Biochemist: The target is a bacterial Wzt C-terminal domain-containing protein, with this sequence: MNIQVAVLCDAATDDNGKLNLLGAFDTIFAPQLPAVHPQCAVALRVTFMSGDEGDRKLKLNFVNADGKSIMPPIEIPVAVTFPDDAHFVTRNFIVNIQGLKFPEAGLYSVDVRLDDKSQAAIPLWIKNLPPRAVA

The starting design is a 91-residue minibinder: GKKKNLHLRIKLEDLIINIIVSEVDIDKPKEFMFEVEDKNGKEYELYLYIFGNKLIIKKAYDIEKDKEVDEKELKKIKKEFEKQLEHFNKQ

Where do they meet?

Structural biologist: Along strand edges. The binder's second strand pairs with the target's backbone from Asn92 to Gln98, and its third with the target's Pro73 and Glu75. Nearby binder side chains rest on the target's Pro72, Ile74, Ile76 and Phe93. Every structure and outcome here is a computed prediction, untested by experiment.

Biochemist: What happens when the binder's glutamate 45 changes to lysine?

Structural biologist: Glu45, on the fourth strand, has no lasting contact with the target. The design ranks higher and becomes the current lead. Lys45 makes no lasting contact either, so the interface doesn't explain the gain.

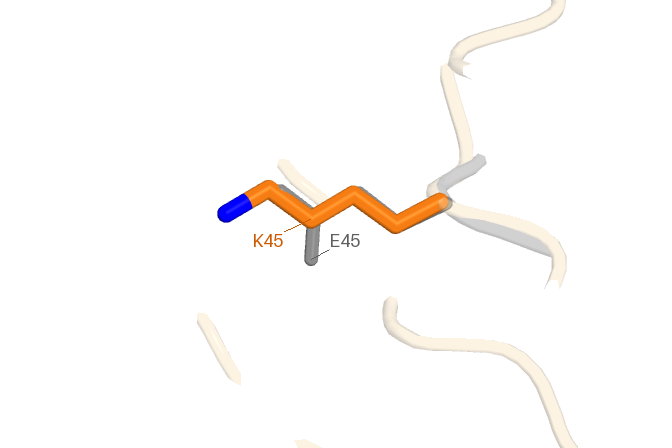
Glutamate 45 to lysine, with no target residue near enough to draw; close-ups show old side chains in gray, new ones in orange and target residues in blue. The close-ups each come from a single predicted structure, whose polar contacts are dashed; the text counts only contacts that most of the models share.

Biochemist: And isoleucine 19 to glycine?

Structural biologist: Ile19 projects from the second strand against the target's Ile74, Ile76 and Val95. The predicted loss is large, and the binder can no longer be placed reliably. Glycine probably leaves a hydrophobic cavity and loosens the strand.

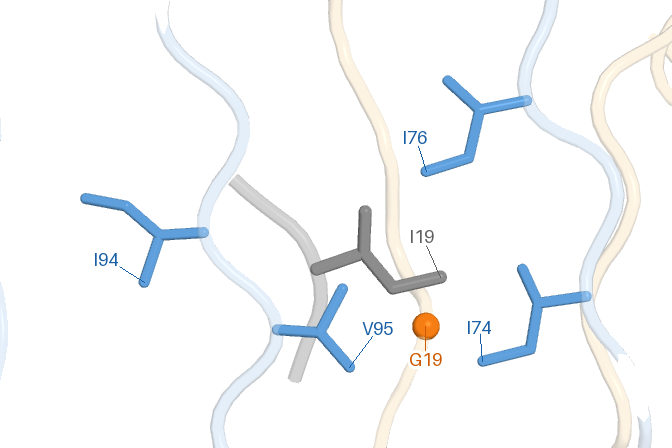
Isoleucine 19 to glycine, overlaid on the earlier pose, with the target's Ile74, Ile76, Ile94 and Val95.

Biochemist: How about isoleucine 19 to serine, isoleucine 20 to lysine and glutamate 31 to glutamine?

Structural biologist: Next to Ile19, Ile20 pairs its backbone with the target's Ile94. Glu31, on the third strand, only grazes the target's Glu75 and Pro77. Predicted binding is greatly reduced, with no dependable pose. The replacements can't be separated, but serine, like glycine, seems too small to fill Ile19's greasy niche.

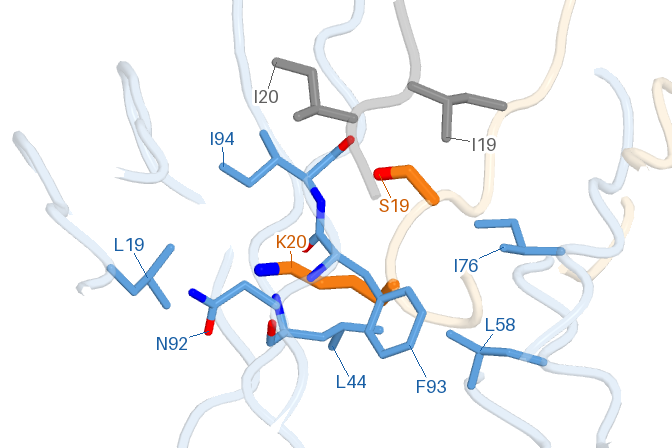
Isoleucine 19 to serine and isoleucine 20 to lysine, overlaid on the earlier pose, near the target's Ile76, Phe93 and Ile94.

Biochemist: What of asparagine 5 to lysine, valine 21 to isoleucine and glutamate 31 to phenylalanine?

Structural biologist: Asn5, on the first strand, hydrogen-bonds to the target's Asp14, Val21 leans on its Phe93, and Glu31 is peripheral. This design ranks far lower, and its position on the target is uncertain. Extra bulk at 21 might crowd the interface, though any of the three could be responsible.

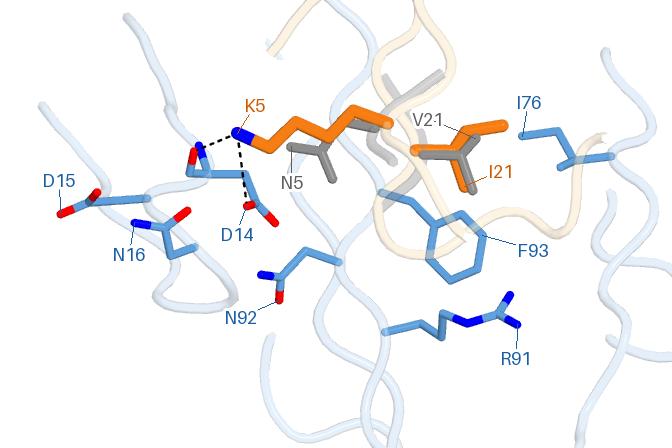
Valine 21 to isoleucine and asparagine 5 to lysine, with the target's Asp14, Ile76 and Phe93.

Biochemist: Suppose we change leucine 12 to arginine and aspartate 14 to glutamate.

Structural biologist: Leu12 rests on the target's Pro72, while Asp14, in the binder's following loop, brushes the target's Gln98 and Gly99. The pair is predicted to impair binding severely, and no trustworthy pose emerges. Arginine may suit the nonpolar proline ring poorly, or the longer glutamate may disturb the loop.

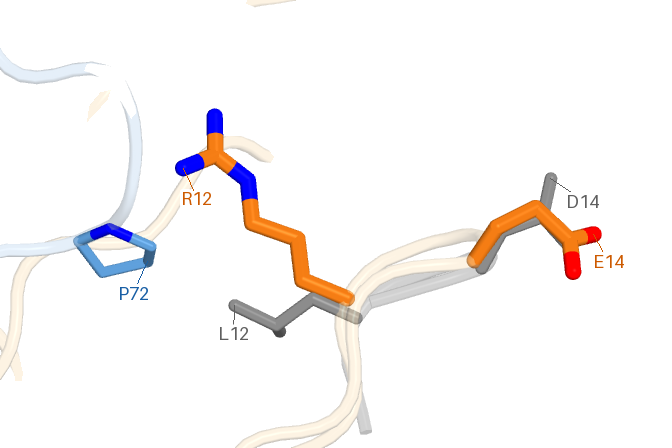
Aspartate 14 to glutamate and leucine 12 to arginine, with the target's Pro72.

Biochemist: And glutamate 31 to leucine with isoleucine 57 to glycine?

Structural biologist: Glu31 sits at the rim, and Ile57, on the fifth strand, has no steady target partner. Predicted binding is essentially unchanged, so neither is kept. Leu31 remains marginal and Gly57 uninvolved. The binder's Lys3 gains a hydrogen bond to the target's Thr81, while its Ile17 leaves the target's Pro72. Position 31 apparently needn't be charged.

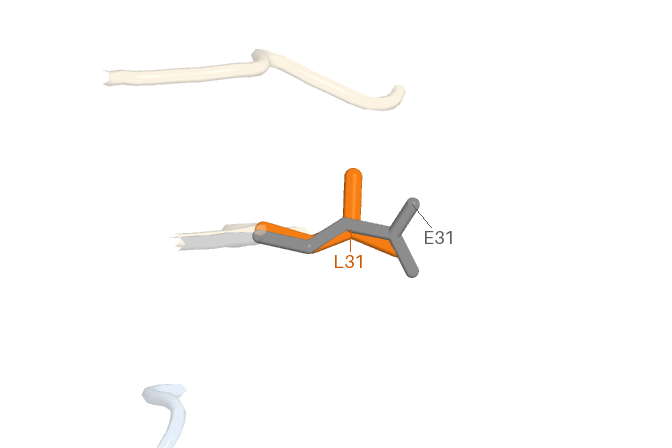
Glutamate 31 to leucine, with no target residue close enough to show.

Biochemist: What about asparagine 18 to aspartate and serine 22 to glutamate?

Structural biologist: Both lie on the second strand. Asn18 pairs with the backbone of the target's Asn96, and Ser22 hydrogen-bonds with its Arg91 and Asn92. There is a predicted gain, making this the current lead. Asp18 keeps the pairing, while Glu22 trades serine's bonds for a salt bridge and packing with Arg91. The binder's Lys3 and Val24 also reach the target's Asn16 and Ala79, respectively, though its Asn5 and Ile19 let go of the target's Asp14 and Val95. Charge matching may help, but neither replacement is tested alone.

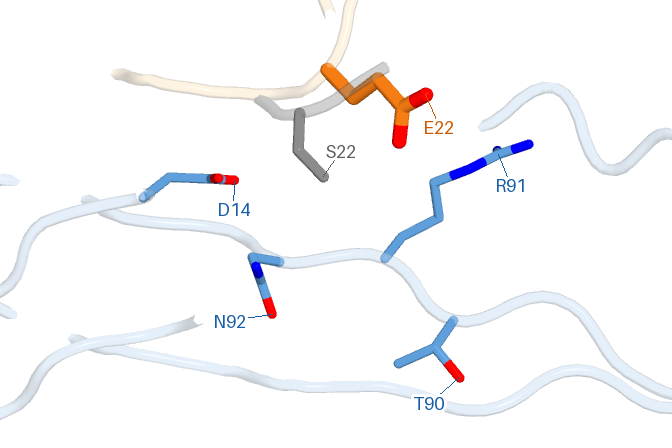
Serine 22 to glutamate, with the target's Asp14, Thr90, Arg91 and Asn92.

Biochemist: How does aspartate 14 to methionine fare?

Structural biologist: This binder loop residue only skims the target's Gln98 and Gly99. The design ranks far lower. Met14 touches just as lightly, but the binder's Lys3, Ile17 and Val24 lose their respective contacts with the target's Asn16, Pro72 and Ala79. Aspartate often stabilizes turns, so it may be shaping this loop, which would also fit the earlier loss involving glutamate here.

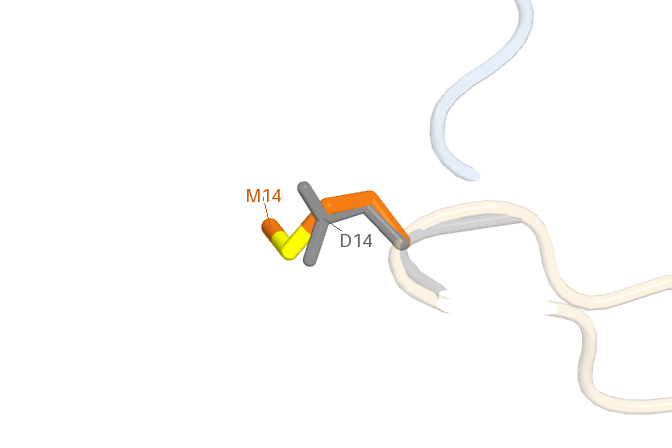
Aspartate 14 to methionine, with no target residue within drawing range.

Biochemist: And glutamate 23 to glycine?

Structural biologist: Glu23, just beyond the second strand, has no persistent target contact. The ranking hardly moves, and the current lead stays. Gly23 makes a backbone hydrogen bond to the target's Arg91, but the binder's Glu22 loses its salt bridge and lies near the target's like-charged Asp14. Among other shifts, the binder's Asn5 and Ile19 regain their original contacts. These changes may cancel, or the bridge may matter little.

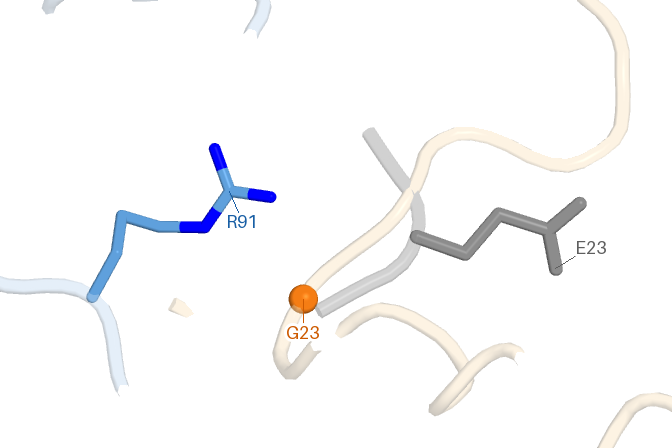
Glutamate 23 to glycine, with the old binder overlaid on the new pose, beside the target's Arg91.

Biochemist: What does lysine 2 to aspartate do?

Structural biologist: Lys2, in the binder's N-terminal tail, glances off the target's Asn16. Predicted binding stays about level, and the replacement is dropped. Asp2 is equally peripheral, though the binder's Ile19 regains the target's Val95. Charge here seems unimportant.

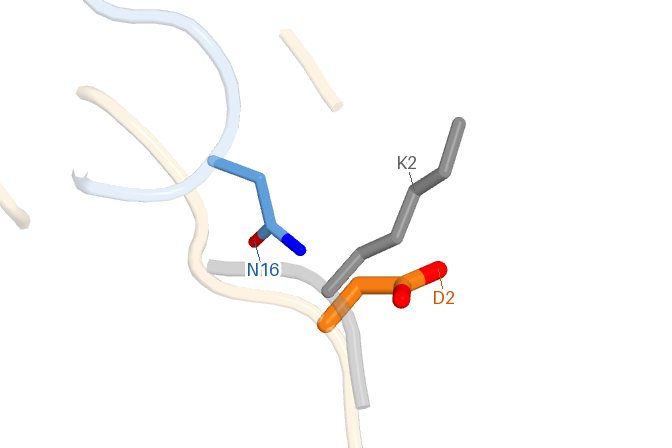
Lysine 2 to aspartate, with the target's Asn16.

Biochemist: How about glycine 1 to asparagine and leucine 48 to valine?

Structural biologist: Gly1 only just reaches the target's Asn16, and Leu48, on the fourth strand, has no stable target contact. Predicted binding is improved, and both enter the current lead. The contacts are unchanged and offer no explanation, although valine generally favors strands.

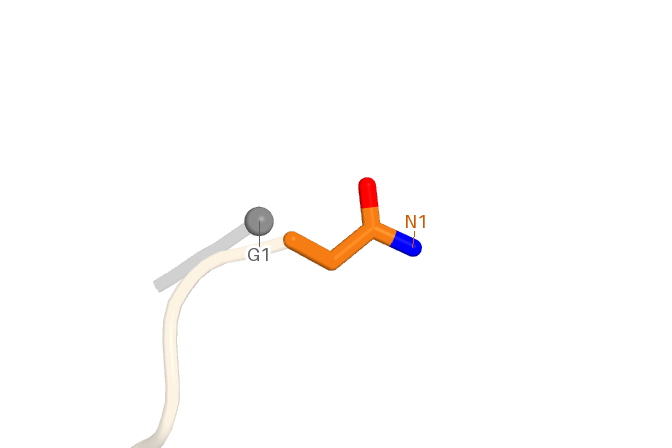
Glycine 1 to asparagine, with no target residue near enough to appear.

Biochemist: And aspartate 18 to asparagine with valine 21 to phenylalanine?

Structural biologist: Asp18 pairs with the target's Asn96, and Val21 now touches its Ile76 and Phe93. A large predicted loss follows. Both new residues keep those partners, but the binder's Glu35 loses a salt bridge to the target's Lys59, and its Lys3 releases the target's Asn16. Since earlier leads carried Asn18, I suspect the ring at 21 is too bulky, though that isn't isolated.

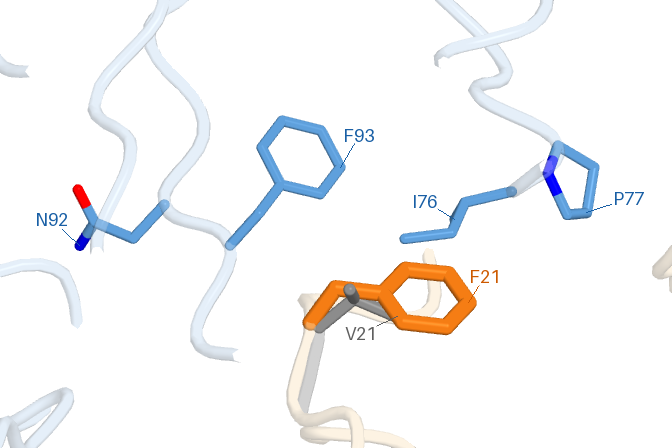
Valine 21 to phenylalanine, with the target's Ile76, Pro77, Asn92 and Phe93.

Biochemist: What happens with leucine 12 to tryptophan and glutamate 35 to isoleucine?

Structural biologist: Leu12 lies against the target's Pro72. Glu35, on the third strand, bridges to the target's Lys59 and both pairs with and rests on its Pro73. Predicted binding falls sharply. Ile35 still touches Pro73, but the salt bridge and backbone bond are gone. Trp12 stays on Pro72, while the binder's Ile17 slips off it. A weakened strand edge, crowding by tryptophan, or both could be the cause.

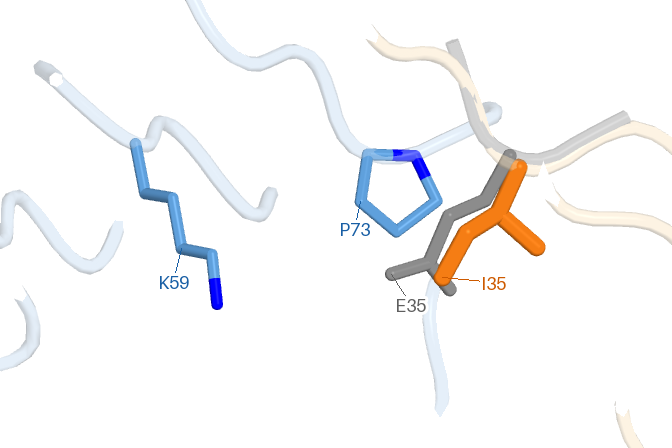
Glutamate 35 to isoleucine, with the target's Lys59 and Pro73.

Biochemist: Consider histidine 7 to lysine, valine 36 to isoleucine and tyrosine 49 to glutamate.

Structural biologist: They sit on the first, third and fourth strands, and none steadily touches the target. The combination is predicted to improve binding and becomes the current lead. Ile36 now reaches the target's Pro72, while Lys7 and Glu49 remain uninvolved. Its extra carbon plausibly extends the hydrophobic contact, but the other replacements may contribute.

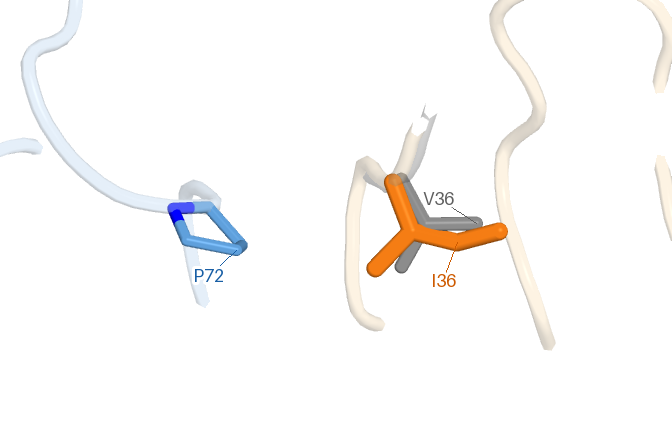
Valine 36 to isoleucine, with the target's Pro72.

Biochemist: And leucine 15 to tyrosine with isoleucine 16 to histidine?

Structural biologist: These open the second strand. Leu15 meets the target's Leu100, and Ile16 pairs with and lies against its Gln98. The design ranks much lower. Tyr15 additionally touches the target's Met71 and Gly99, and His16 adds a hydrogen bond to Gln98, but the binder's Ile17 loses the target's Pro72. The bulkier, more polar rings may disturb the fit despite their added contacts.

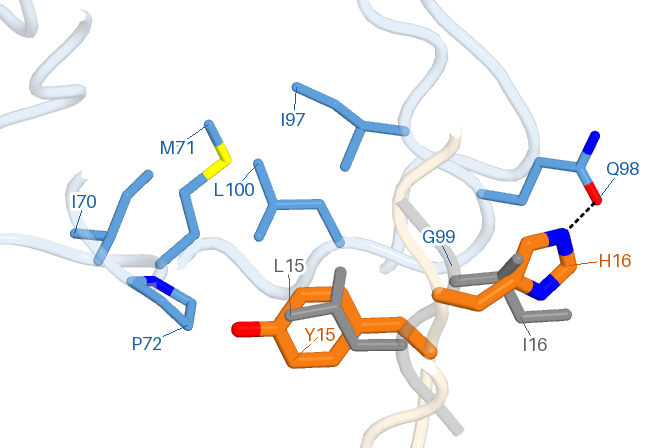
Leucine 15 to tyrosine and isoleucine 16 to histidine, with the target's Met71, Gln98, Gly99 and Leu100.

Biochemist: What about lysine 28 to arginine?

Structural biologist: Lys28, in a binder loop, forms a salt bridge with the target's Asp55. There is no appreciable predicted change, so lysine stays. Arg28 makes the same bridge, suggesting that either positive side chain serves.

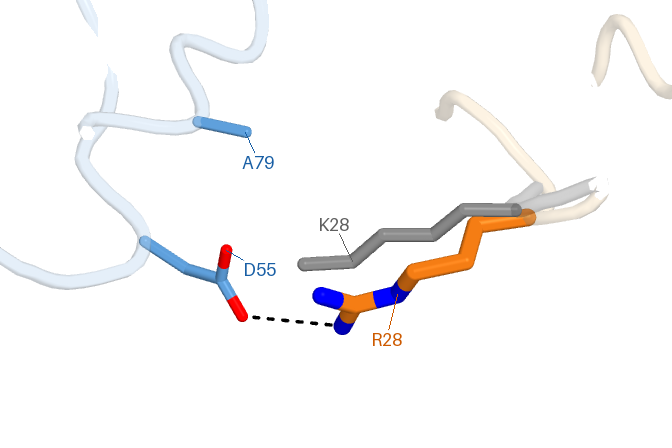
Lysine 28 to arginine, with the target's Asp55 and Ala79.

Biochemist: How do isoleucine 16 to threonine and phenylalanine 32 to leucine fare?

Structural biologist: Ile16 lies along the target's Gln98, and Phe32, on the third strand, covers its Ile76 and Pro77. Predicted binding is much reduced. Thr16 keeps the backbone pairing but loses the side-chain contact, and Leu32 reaches only Ile76. Both give up nonpolar surface, which probably accounts for the loss, in unknown shares.

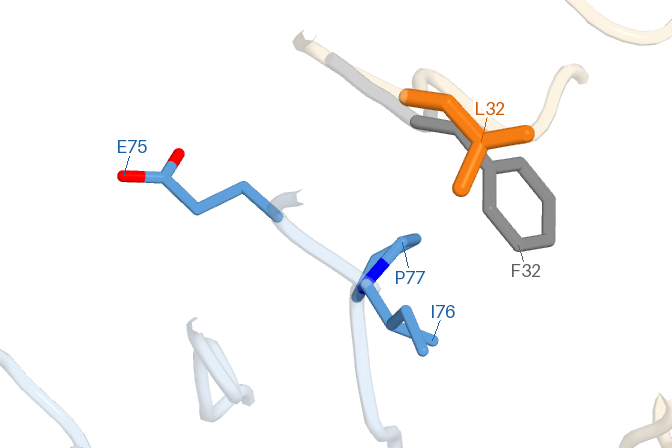
Phenylalanine 32 to leucine, with the target's Glu75, Ile76 and Pro77.

Biochemist: And isoleucine 20 to leucine with valine 21 to alanine?

Structural biologist: Ile20 pairs with the target's Ile94 and now also rests against it, while Val21 contacts its Phe93. This design ranks lower. Leu20 retains only the backbone bond, Ala21 still touches Phe93, and the binder's Val24 picks up the target's Arg91. Both replacements remove beta branching, which may weaken the strand as well as its packing.

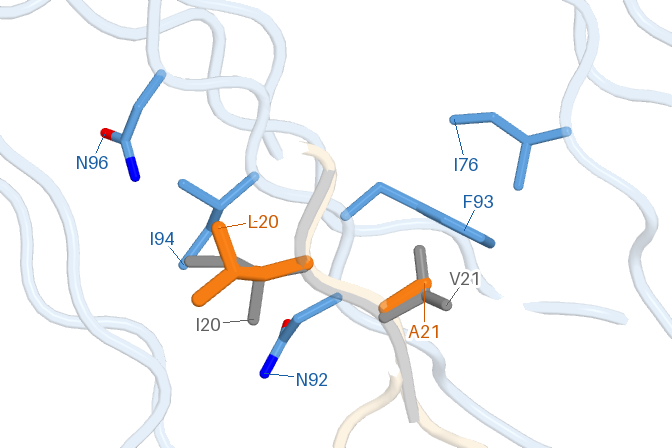
Isoleucine 20 to leucine and valine 21 to alanine, with the target's Ile76, Phe93, Ile94 and Asn96.

Biochemist: What of isoleucine 17 to threonine and glutamate 31 to leucine?

Structural biologist: Ile17 nestles among the target's Met71, Pro72 and Ile74, while Glu31 remains at the rim. The predicted loss is severe, with no credible placement of the binder. Leu31 was tolerated earlier, so the likelier cause is threonine's smaller, polar side chain in a hydrophobic patch.

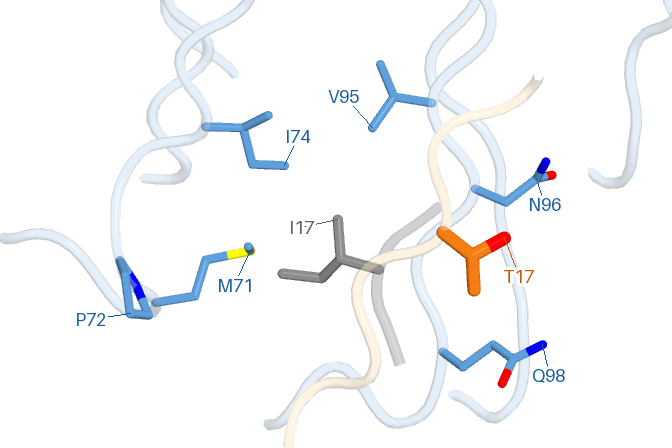
Isoleucine 17 to threonine, with the target's Met71, Pro72, Ile74 and Val95.

Biochemist: Which design comes out best overall?

Structural biologist: The current lead, which carries Asn1, Lys7, Asp18, Glu22, Ile36, Lys45, Val48 and Glu49. It ranks far higher than the start, and its interface is predicted with confidence. Its sequence is: NKKKNLKLRIKLEDLIIDIIVEEVDIDKPKEFMFEIEDKNGKEYKLYVEIFGNKLIIKKAYDIEKDKEVDEKELKKIKKEFEKQLEHFNKQ

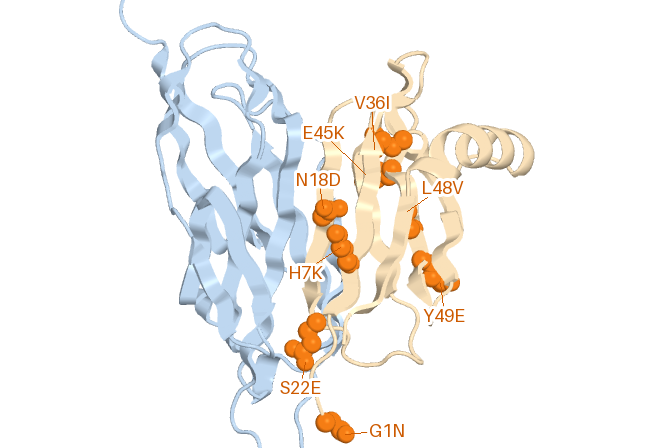
The final complex, with the target in pale blue, the binder in pale orange and side chains that differ from the start as orange spheres.

Biochemist: So what does this target want from a binder?

Structural biologist: The predictions favor two paired strand edges with closely fitted hydrophobic side chains. Binder positions 16, 18 and 20 pair with the target's Gln98, Asn96 and Ile94, and positions 33 and 35 with its Glu75 and Pro73. Isoleucines at binder positions 17 and 19 cover the target's patch of Met71, Pro72, Ile74 and Ile76, with the most direct evidence for 19.

Around them, the favored binder keeps leucine at 12 and 15, isoleucine at 16, 20 and 36, valine at 21, and phenylalanine at 32 and the untested 34. Its Glu22, Glu35 and a positive residue at 28 complement the target's Arg91, Lys59 and Asp55, respectively. Most of these preferences rest on combined replacements, so they are tentative. The binder's Asp14 is worth keeping despite its slight contact, whereas positions 2, 23 and 31 look more permissive.

The predictions argue against small or polar residues at 17 and 19, resizing 21, and bulky rings at 12 or 15, even when a larger side chain touches more of the target.